Side-chain changes in a minibinder against PdxT

The target was PdxT, the glutaminase subunit of pyridoxal 5'-phosphate synthase. Its site was a patch of strands and loops where small nonpolar side chains lay beside several aspartates. A structure prediction model produced every structure and binding outcome described here; none was measured.

Target sequence: MIGILGLQGDYAAHGKMLDALAVESRVVKKPDQLSTVDGLIFPGGESTTLIKLMDSWEFWAPLRDFAADGNPIFGTCAGMILLAQGVSNPSQKSLGLIDIDVERNSYGRQVDSFEGTGVWAADGQPRSLPMIFIRAPRIARLGDGVAALATCGDDVVVARQGQVLVASFHPELTSDLSIHRYFVDMVGR

Starting binder, 63 residues: NDDSIERFIRAAMSALESDPNPRPIARHLLRFVKSQKKRVDPSNKRMLAFLDESIAELEELLQ

Modelled complex:
């Protein structure tokens, strides 16, 4: 059972990706539902609004406990911001579950969204993947224990540390299942 | 961290050796490696040598 955090963002799109993989999913809107899932997808959204919702529903400590128990978490876009160790441009609080620093406004006002082609190299056969960036954060620093799994243009755009996976873009908005399948495999271990 | 970037590049280049159609991936990887060379501290001779070697291999593959 994979949970999808349903505070904000397109959590239904992640549900469709898991349906295509024949994996059961559940929308998580309250912290006590975390005990019913084996892994969690943290969708994108607006990070300031997500913080307010996490405050209101008291998600901070339960999410840290969920991760500390060894349960995988996959954050996309704002989900990556919320999982990061450090957040800048502007600075913002986060869960600190993966040793990366992220910049919130790195792609600038000129580019609110764009499509790119990146290199996915996490599963022993590298391939090009379509990638959709919508006001995407940029990974500015990777800590020693963090593996880079994909790049696009000049940047690392997918990273993993232990049971925490992050993507700066929206894989749920494409037809490519590679990254969701990778996360499903993390949960099944 | 330069070590995480180096590990990614090594894994990607190793996997290209068995790829039946390596040129599209090699083009993207070459762009990334060149951009990393601009960001590396000029005093980090070991990393610069690794990046230069990677560029040479990718450019040879793309010829």
């Amino acid at each position: 059972m994979i949970g999808i955090l349903g505070l904000q963002g397109d959590y239904a799109a992640h549900g469709k990706m898991l349906d295509a993989l024949a994996v059961e999913s559940r929308v998580v809107k309250k912290p006590d539902q975390l005990s019913t899932v084996d892994g969690l997808i943290f969708p994108g959204g607006e990070s300031t609004t997500l913080i307010k919702l996490m405050d209101s529903w008291e998600f901070w400590a339960p999410l840290r406990d969920f991760a500390a128990d060894g349960n995988p978490i996959f954050g996309t876009c704002a989900g990556m911001i919320l999982l990061a160790q450090g957040v800048s441009n502007p600075s913002q609080k986060s869960l600190g579950l993966i040793d990366i620093d992220v910049e919130r406004n790195s792609y600038g006002r000129q580019v609110d969204s764009f499509e790119g082609t990146g290199v996915w190299a996490a599963d022993g056969q590298p391939r090009s993947l379509p990638m959709i960036f919508i006001r995407a954060p940029r990974i500015a620093r990777l800590g020693d224990g963090v593996a880079a799994l994909a790049t696009c243009g000049d940047d690392v755009v997918v990273a993993r540390q232990g049971q925490v996976l992050v993507a700066s873009f929206h894989p749920e908005l494409t037809s490519d299942l590679s990254i969701h399948r990778y996360f499903v495999d993390m949960v099944g271990r | 961290n330069d070590d995480s970037i180096e590990r990614f590049i090594r894994a990607a280049m190793s996997a290209l050796e068995s790829d039946p159609n390596p040129r599209p991936i090699a083009r993207h990887l070459l762009r990334f490696v060149k951009s990393q060379k601009k960001r590396v501290d000029p005093s980090n001779k070991r990393m610069l040598a690794f990046l230069d070697e990677s560029i040479a291999e990718l450019e040879e593959l793309l010829q």

The binder met the site with two helices. On helix 1, F8 lay against target V119, A121 and A148 through T151. On helix 2, I25 and H28 covered the area around target V119, while R31, F32, S35, Q36 and R39 gathered around target D154. A script chose the changes, and each variant was built on and compared with the incumbent, the best design up to that point.

S4T+A15V+F32P+Q36H lowered predicted affinity, and the starting design stayed. The variant could not be placed reliably on the target. In the incumbent, S4 and Q36 hydrogen bonded to the backbone of target V146 and D154 respectively, A15 touched target P126, and F32 covered target T151 and D154 through V156. Proline at 32 would remove that ring and probably distort helix 2, although no single change could be blamed.

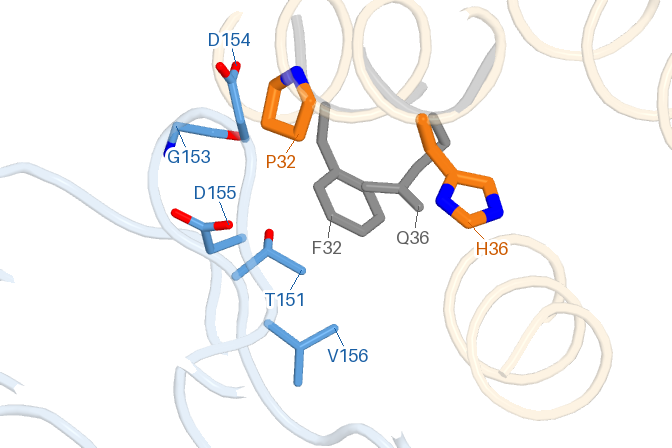
F32P+Q36H laid onto the incumbent's pose near target T151 and G153 through V156, with old side chains in gray, new ones in orange and target residues in blue. Dashes in these pictures mark polar contacts in a single prediction; the text follows the consensus of the predictions, so the two can differ.

D19Q was predicted to bind much more tightly and became the incumbent. In the loop after helix 1, D19 had only grazed target P126. Glutamine rested against that proline, while binder A15 lost contact with it. The longer, neutral side chain probably reached the ring more easily and cost less to withdraw from water than a carboxylate.

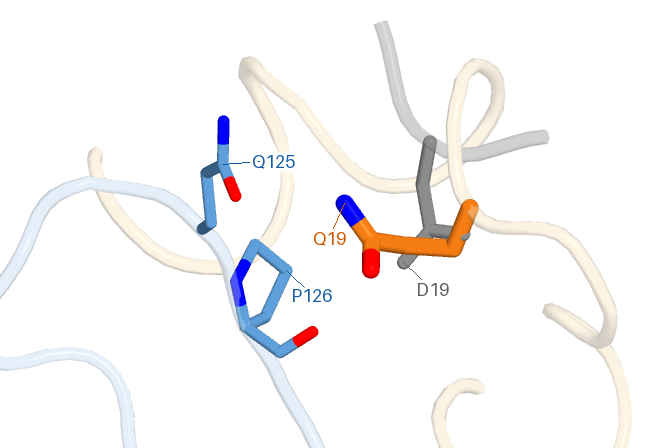
D19Q beside target Q125 and P126.

With F32Y+R39N, predicted affinity fell sharply, and the pair was dropped. No dependable pose emerged. Tyrosine added a hydroxyl to the ring that had lain on target T151 and D154 through V156. Asparagine replaced an arginine that had formed a salt bridge with target D155 and a hydrogen bond to the D154 backbone. Either change could have contributed.

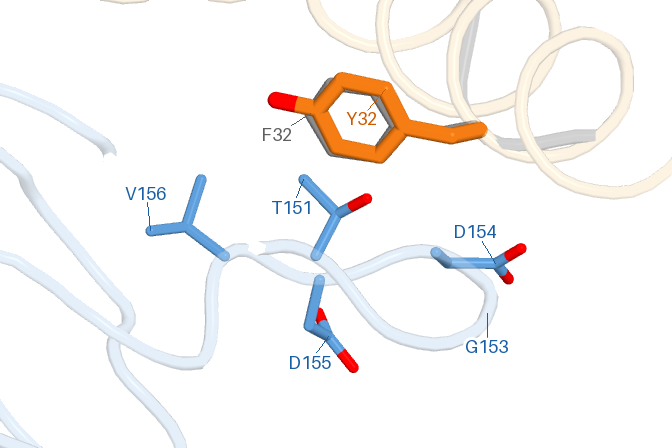
F32Y laid onto the incumbent's pose near target T151 and G153 through V156.

D2T+H28I+R31H+S35A was predicted to bind more weakly and was set aside. On helix 2, I28 extended the histidine's contact with target T117 to G118 and V119, and binder L29 reached V119 as F8 left it. H31 still touched target G153 but exchanged the arginine's salt bridge with D154 for a hydrogen bond. Position 35 stayed against D154, and neither residue at position 2 engaged the target steadily. The lost charge pair may have outweighed the added packing, but the changes were not separated.

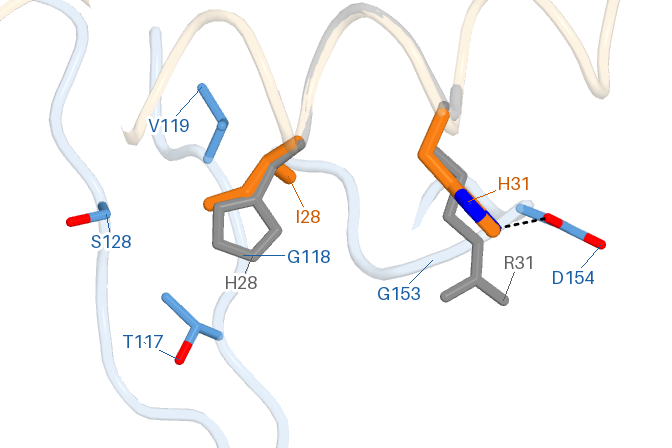
H28I+R31H near target T117 through V119, S128, G153 and D154.

R39N alone caused a large decrease in predicted affinity and was not kept. The short, neutral asparagine made no lasting contact, giving up both the salt bridge to target D155 and the hydrogen bond to the D154 backbone. Those interactions evidently mattered more than any repulsion between the arginine and nearby target R138. This change could therefore account for much of the fall with F32Y+R39N.

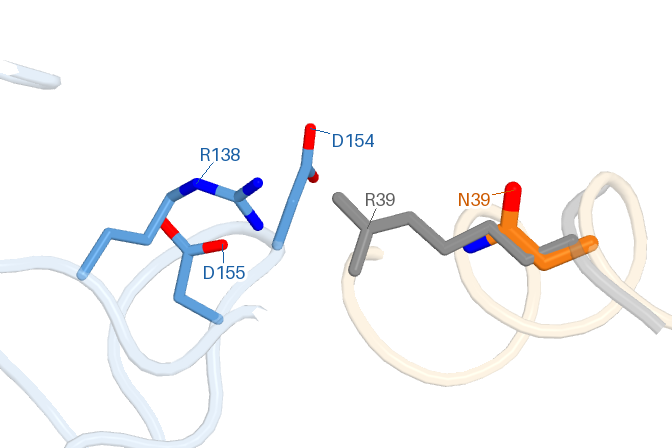
R39N near target R138, D154 and D155.

S43G left predicted affinity about the same, so the incumbent remained. Neither serine nor glycine at this loop position engaged the target steadily, which fitted the lack of effect.

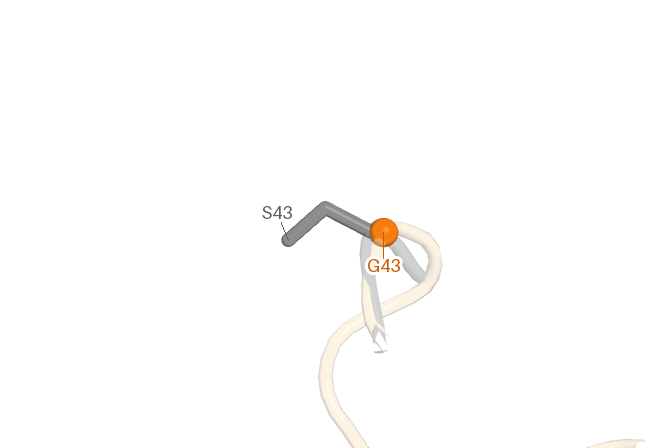
S43G, with no target residue close enough to be drawn.

I25Q was predicted to bind far more weakly and was discarded. The isoleucine on helix 2 had lain against target V119, P126 and R127, whereas glutamine kept only R127. Binder Q19 also lost P126, and A15 returned to it. A polar amide was probably a poor match for the valine and proline surfaces.

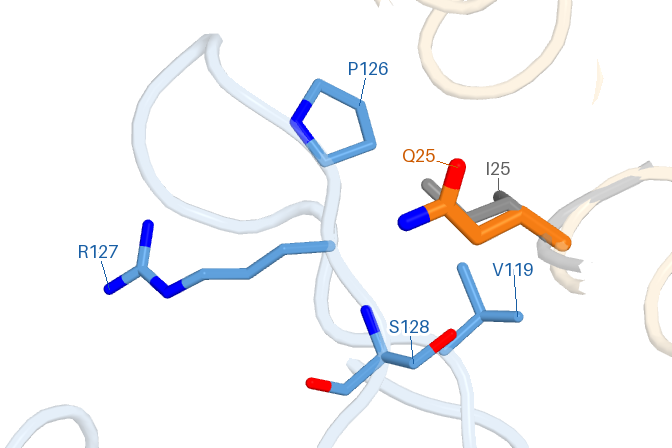
I25Q among target V119, P126, R127 and S128.

Predicted affinity also fell steeply with F8A, which was rejected. The phenylalanine had spanned target V119, A121, A148, L149, A150 and T151, and without it the complex had no trustworthy pose. A methyl group presumably left most of this largely nonpolar patch uncovered, depriving helix 1 of its main anchor.

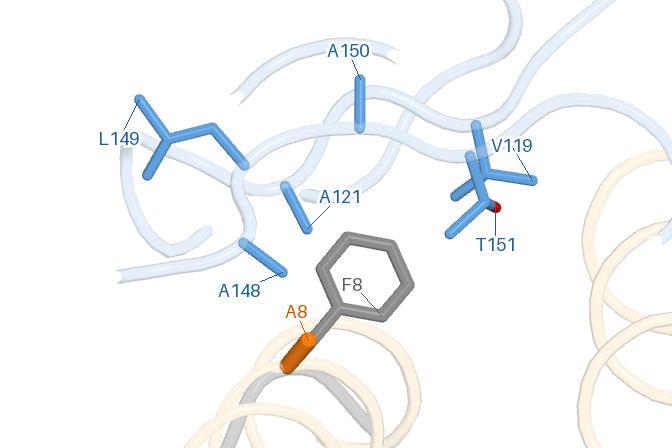
F8A laid onto the incumbent's pose over target V119, A121 and A148 through T151.

F8L+F32Y brought a large decrease in predicted affinity and was not adopted. Again the binder's placement was uncertain. Leucine kept position 8 hydrophobic but lacked the broad, flat ring, and tyrosine put a hydroxyl near target T151 and V156. Both variants containing F32Y lacked a reliable pose, which cast suspicion on it, but it was never tried alone.

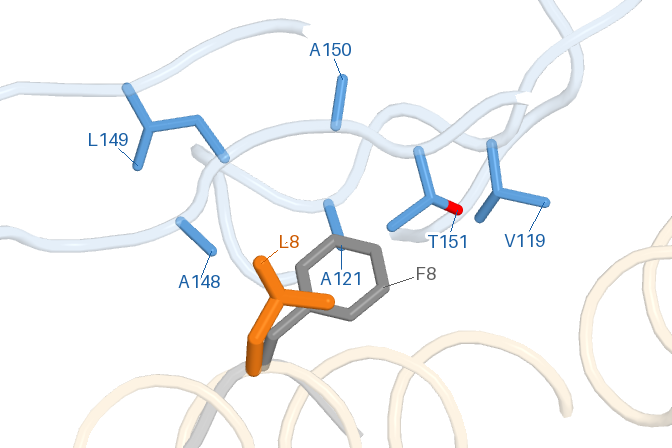
F8L laid onto the incumbent's pose over target V119, A121 and A148 through T151.

S4P increased predicted affinity and was carried forward with Q19. Near the start of helix 1, proline traded the serine's hydrogen bond to the target V146 backbone for packing against target L142. Binder R7 gained hydrogen bonds to the backbone of target D144 and V146, and A15 regained P126. Meanwhile, N1 lost its hydrogen bonds to target L142 and D144, and F8 lost V119. Proline is well tolerated in a helix's first turn, and it may have steadied this end while offering the leucine a nonpolar partner.

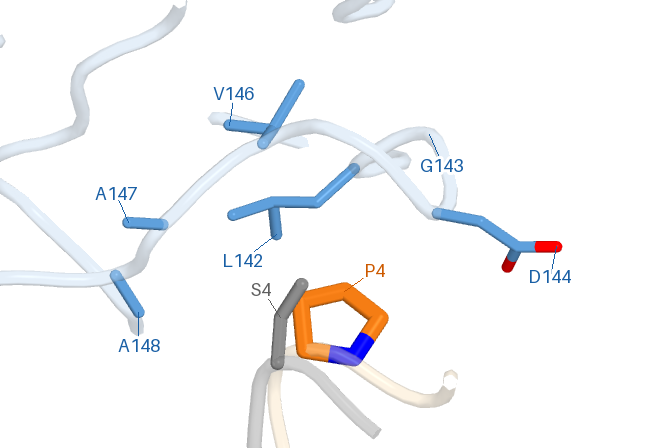
S4P near target L142 through D144 and V146 through A148.

With I25L, predicted affinity dropped sharply, and isoleucine stayed. In the new incumbent, I25 touched target V119, P126, R127 and S128. Leucine held V119 and P126 but lost R127 and S128, and binder F8's return to V119 did not compensate. Because the two side chains are isomers, the result pointed to shape: isoleucine branches at the beta carbon, and leucine one carbon farther out.

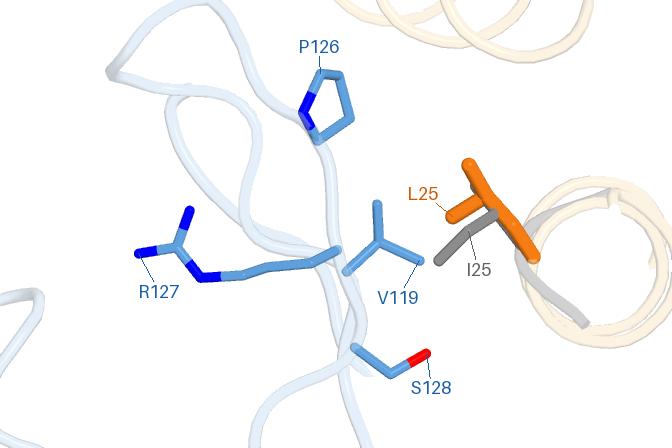
I25L among target V119, P126, R127 and S128.

I25Y was likewise predicted to bind much more weakly and was left behind. Like leucine, tyrosine touched target V119 and P126 but missed R127 and S128. Its long, flat side chain apparently could not reproduce the fit of a compact, branched one.

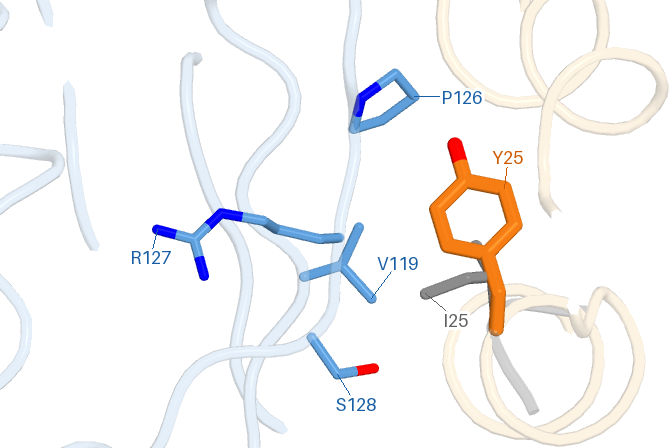
I25Y among target V119, P126, R127 and S128.

Predicted affinity rose with I25V+S35A, and both changes joined the incumbent. Valine gave up target S128 but kept V119, P126 and R127 together, as glutamine, leucine and tyrosine had not. This fitted a preference for a beta-branched hydrophobic residue. A35 lost the serine's hydrogen bond to the target D154 backbone but still lay against that residue. The contacts did not explain the gain. Alanine's preference for helices may have helped, but neither change was isolated.

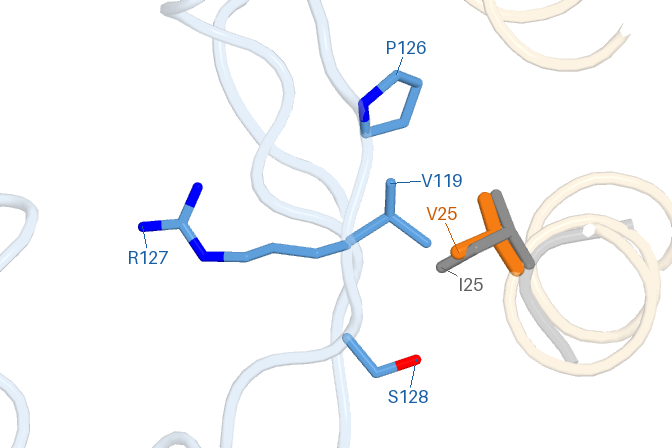
I25V among target V119, P126, R127 and S128.

A15G+L16I made no appreciable difference to predicted affinity and was not retained. On helix 1, A15 had rested on target P126, while glycine only brushed G124 and P126. I16 reached P126, where leucine had made no steady contact, so one position may simply have taken over from the other.

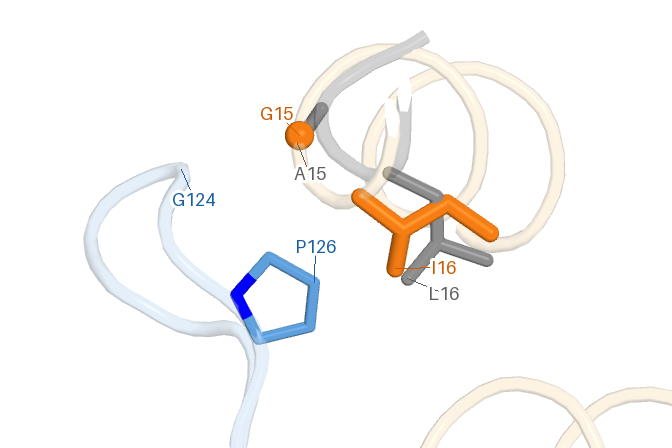
A15G+L16I near target G124 and P126.

N1S+R7N+A15G+K38R was predicted to bind more tightly and became the incumbent. On helix 2, R38 formed a salt bridge with target D154, where lysine had made no lasting contact. N7 lost the arginine's hydrogen bonds to the backbone of target D144 and V146, but binder P4 now lay against both residues. G15 only skimmed target G124 through P126, and L16 took up contact with P126. Position 1 had no steady contact before or after. The new salt bridge was a plausible source of the gain, though the credit could not be assigned.

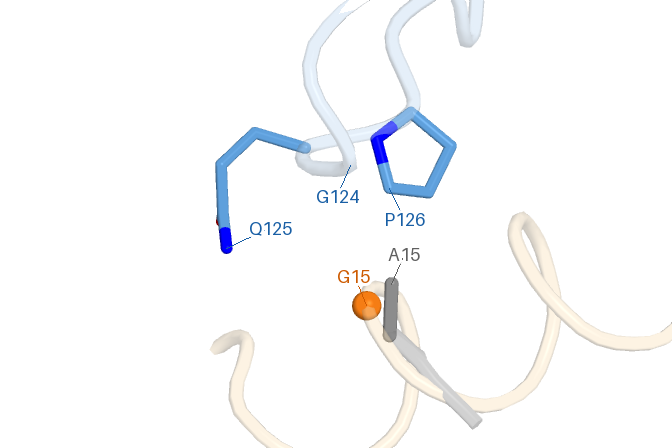
A15G beside target G124, Q125 and P126.

That variant was the best overall, carrying N1S+S4P+R7N+A15G+D19Q+I25V+S35A+K38R. It was predicted to bind far more tightly than the starting design, and its modelled interface was confident.

Final binder: SDDPIENFIRAAMSGLESQPNPRPVARHLLRFVKAQKRRVDPSNKRMLAFLDESIAELEELLQ

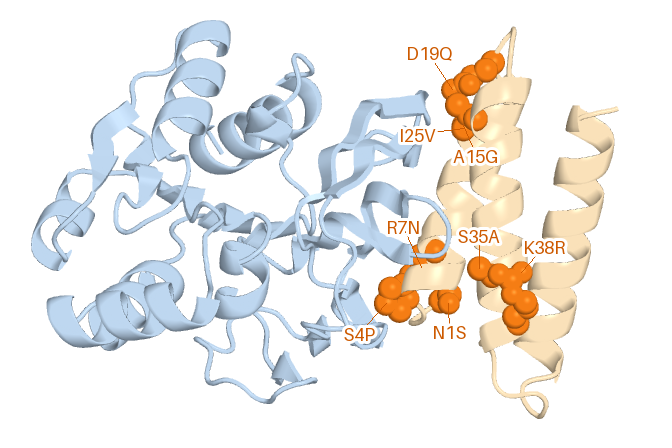
The whole final complex, with the target in pale blue, the binder in pale orange and side chains that differ from the start as orange spheres.

The predictions favored a binder with hydrophobic anchors and positive charge directed at the target's aspartates. Phenylalanine at binder position 8 suited the patch formed by target A121 and A148 through T151. Position 25 called for valine or isoleucine against target V119, P126 and R127, and position 39 for arginine reaching target D154 and D155. Glutamine at 19 suited target P126, with a backbone hydrogen bond in the final model, and proline at 4 suited target L142, D144 and V146. F32 over target T151 and V156, and R31 and R38 paired with target D154, also belonged to the favored interface, although their support came only from combined changes.

The predictions argued against alanine at 8, asparagine at 39, and glutamine, leucine or tyrosine at 25. With less certainty, they also disfavored leucine at 8, proline or tyrosine at 32, and giving up the charge at 31.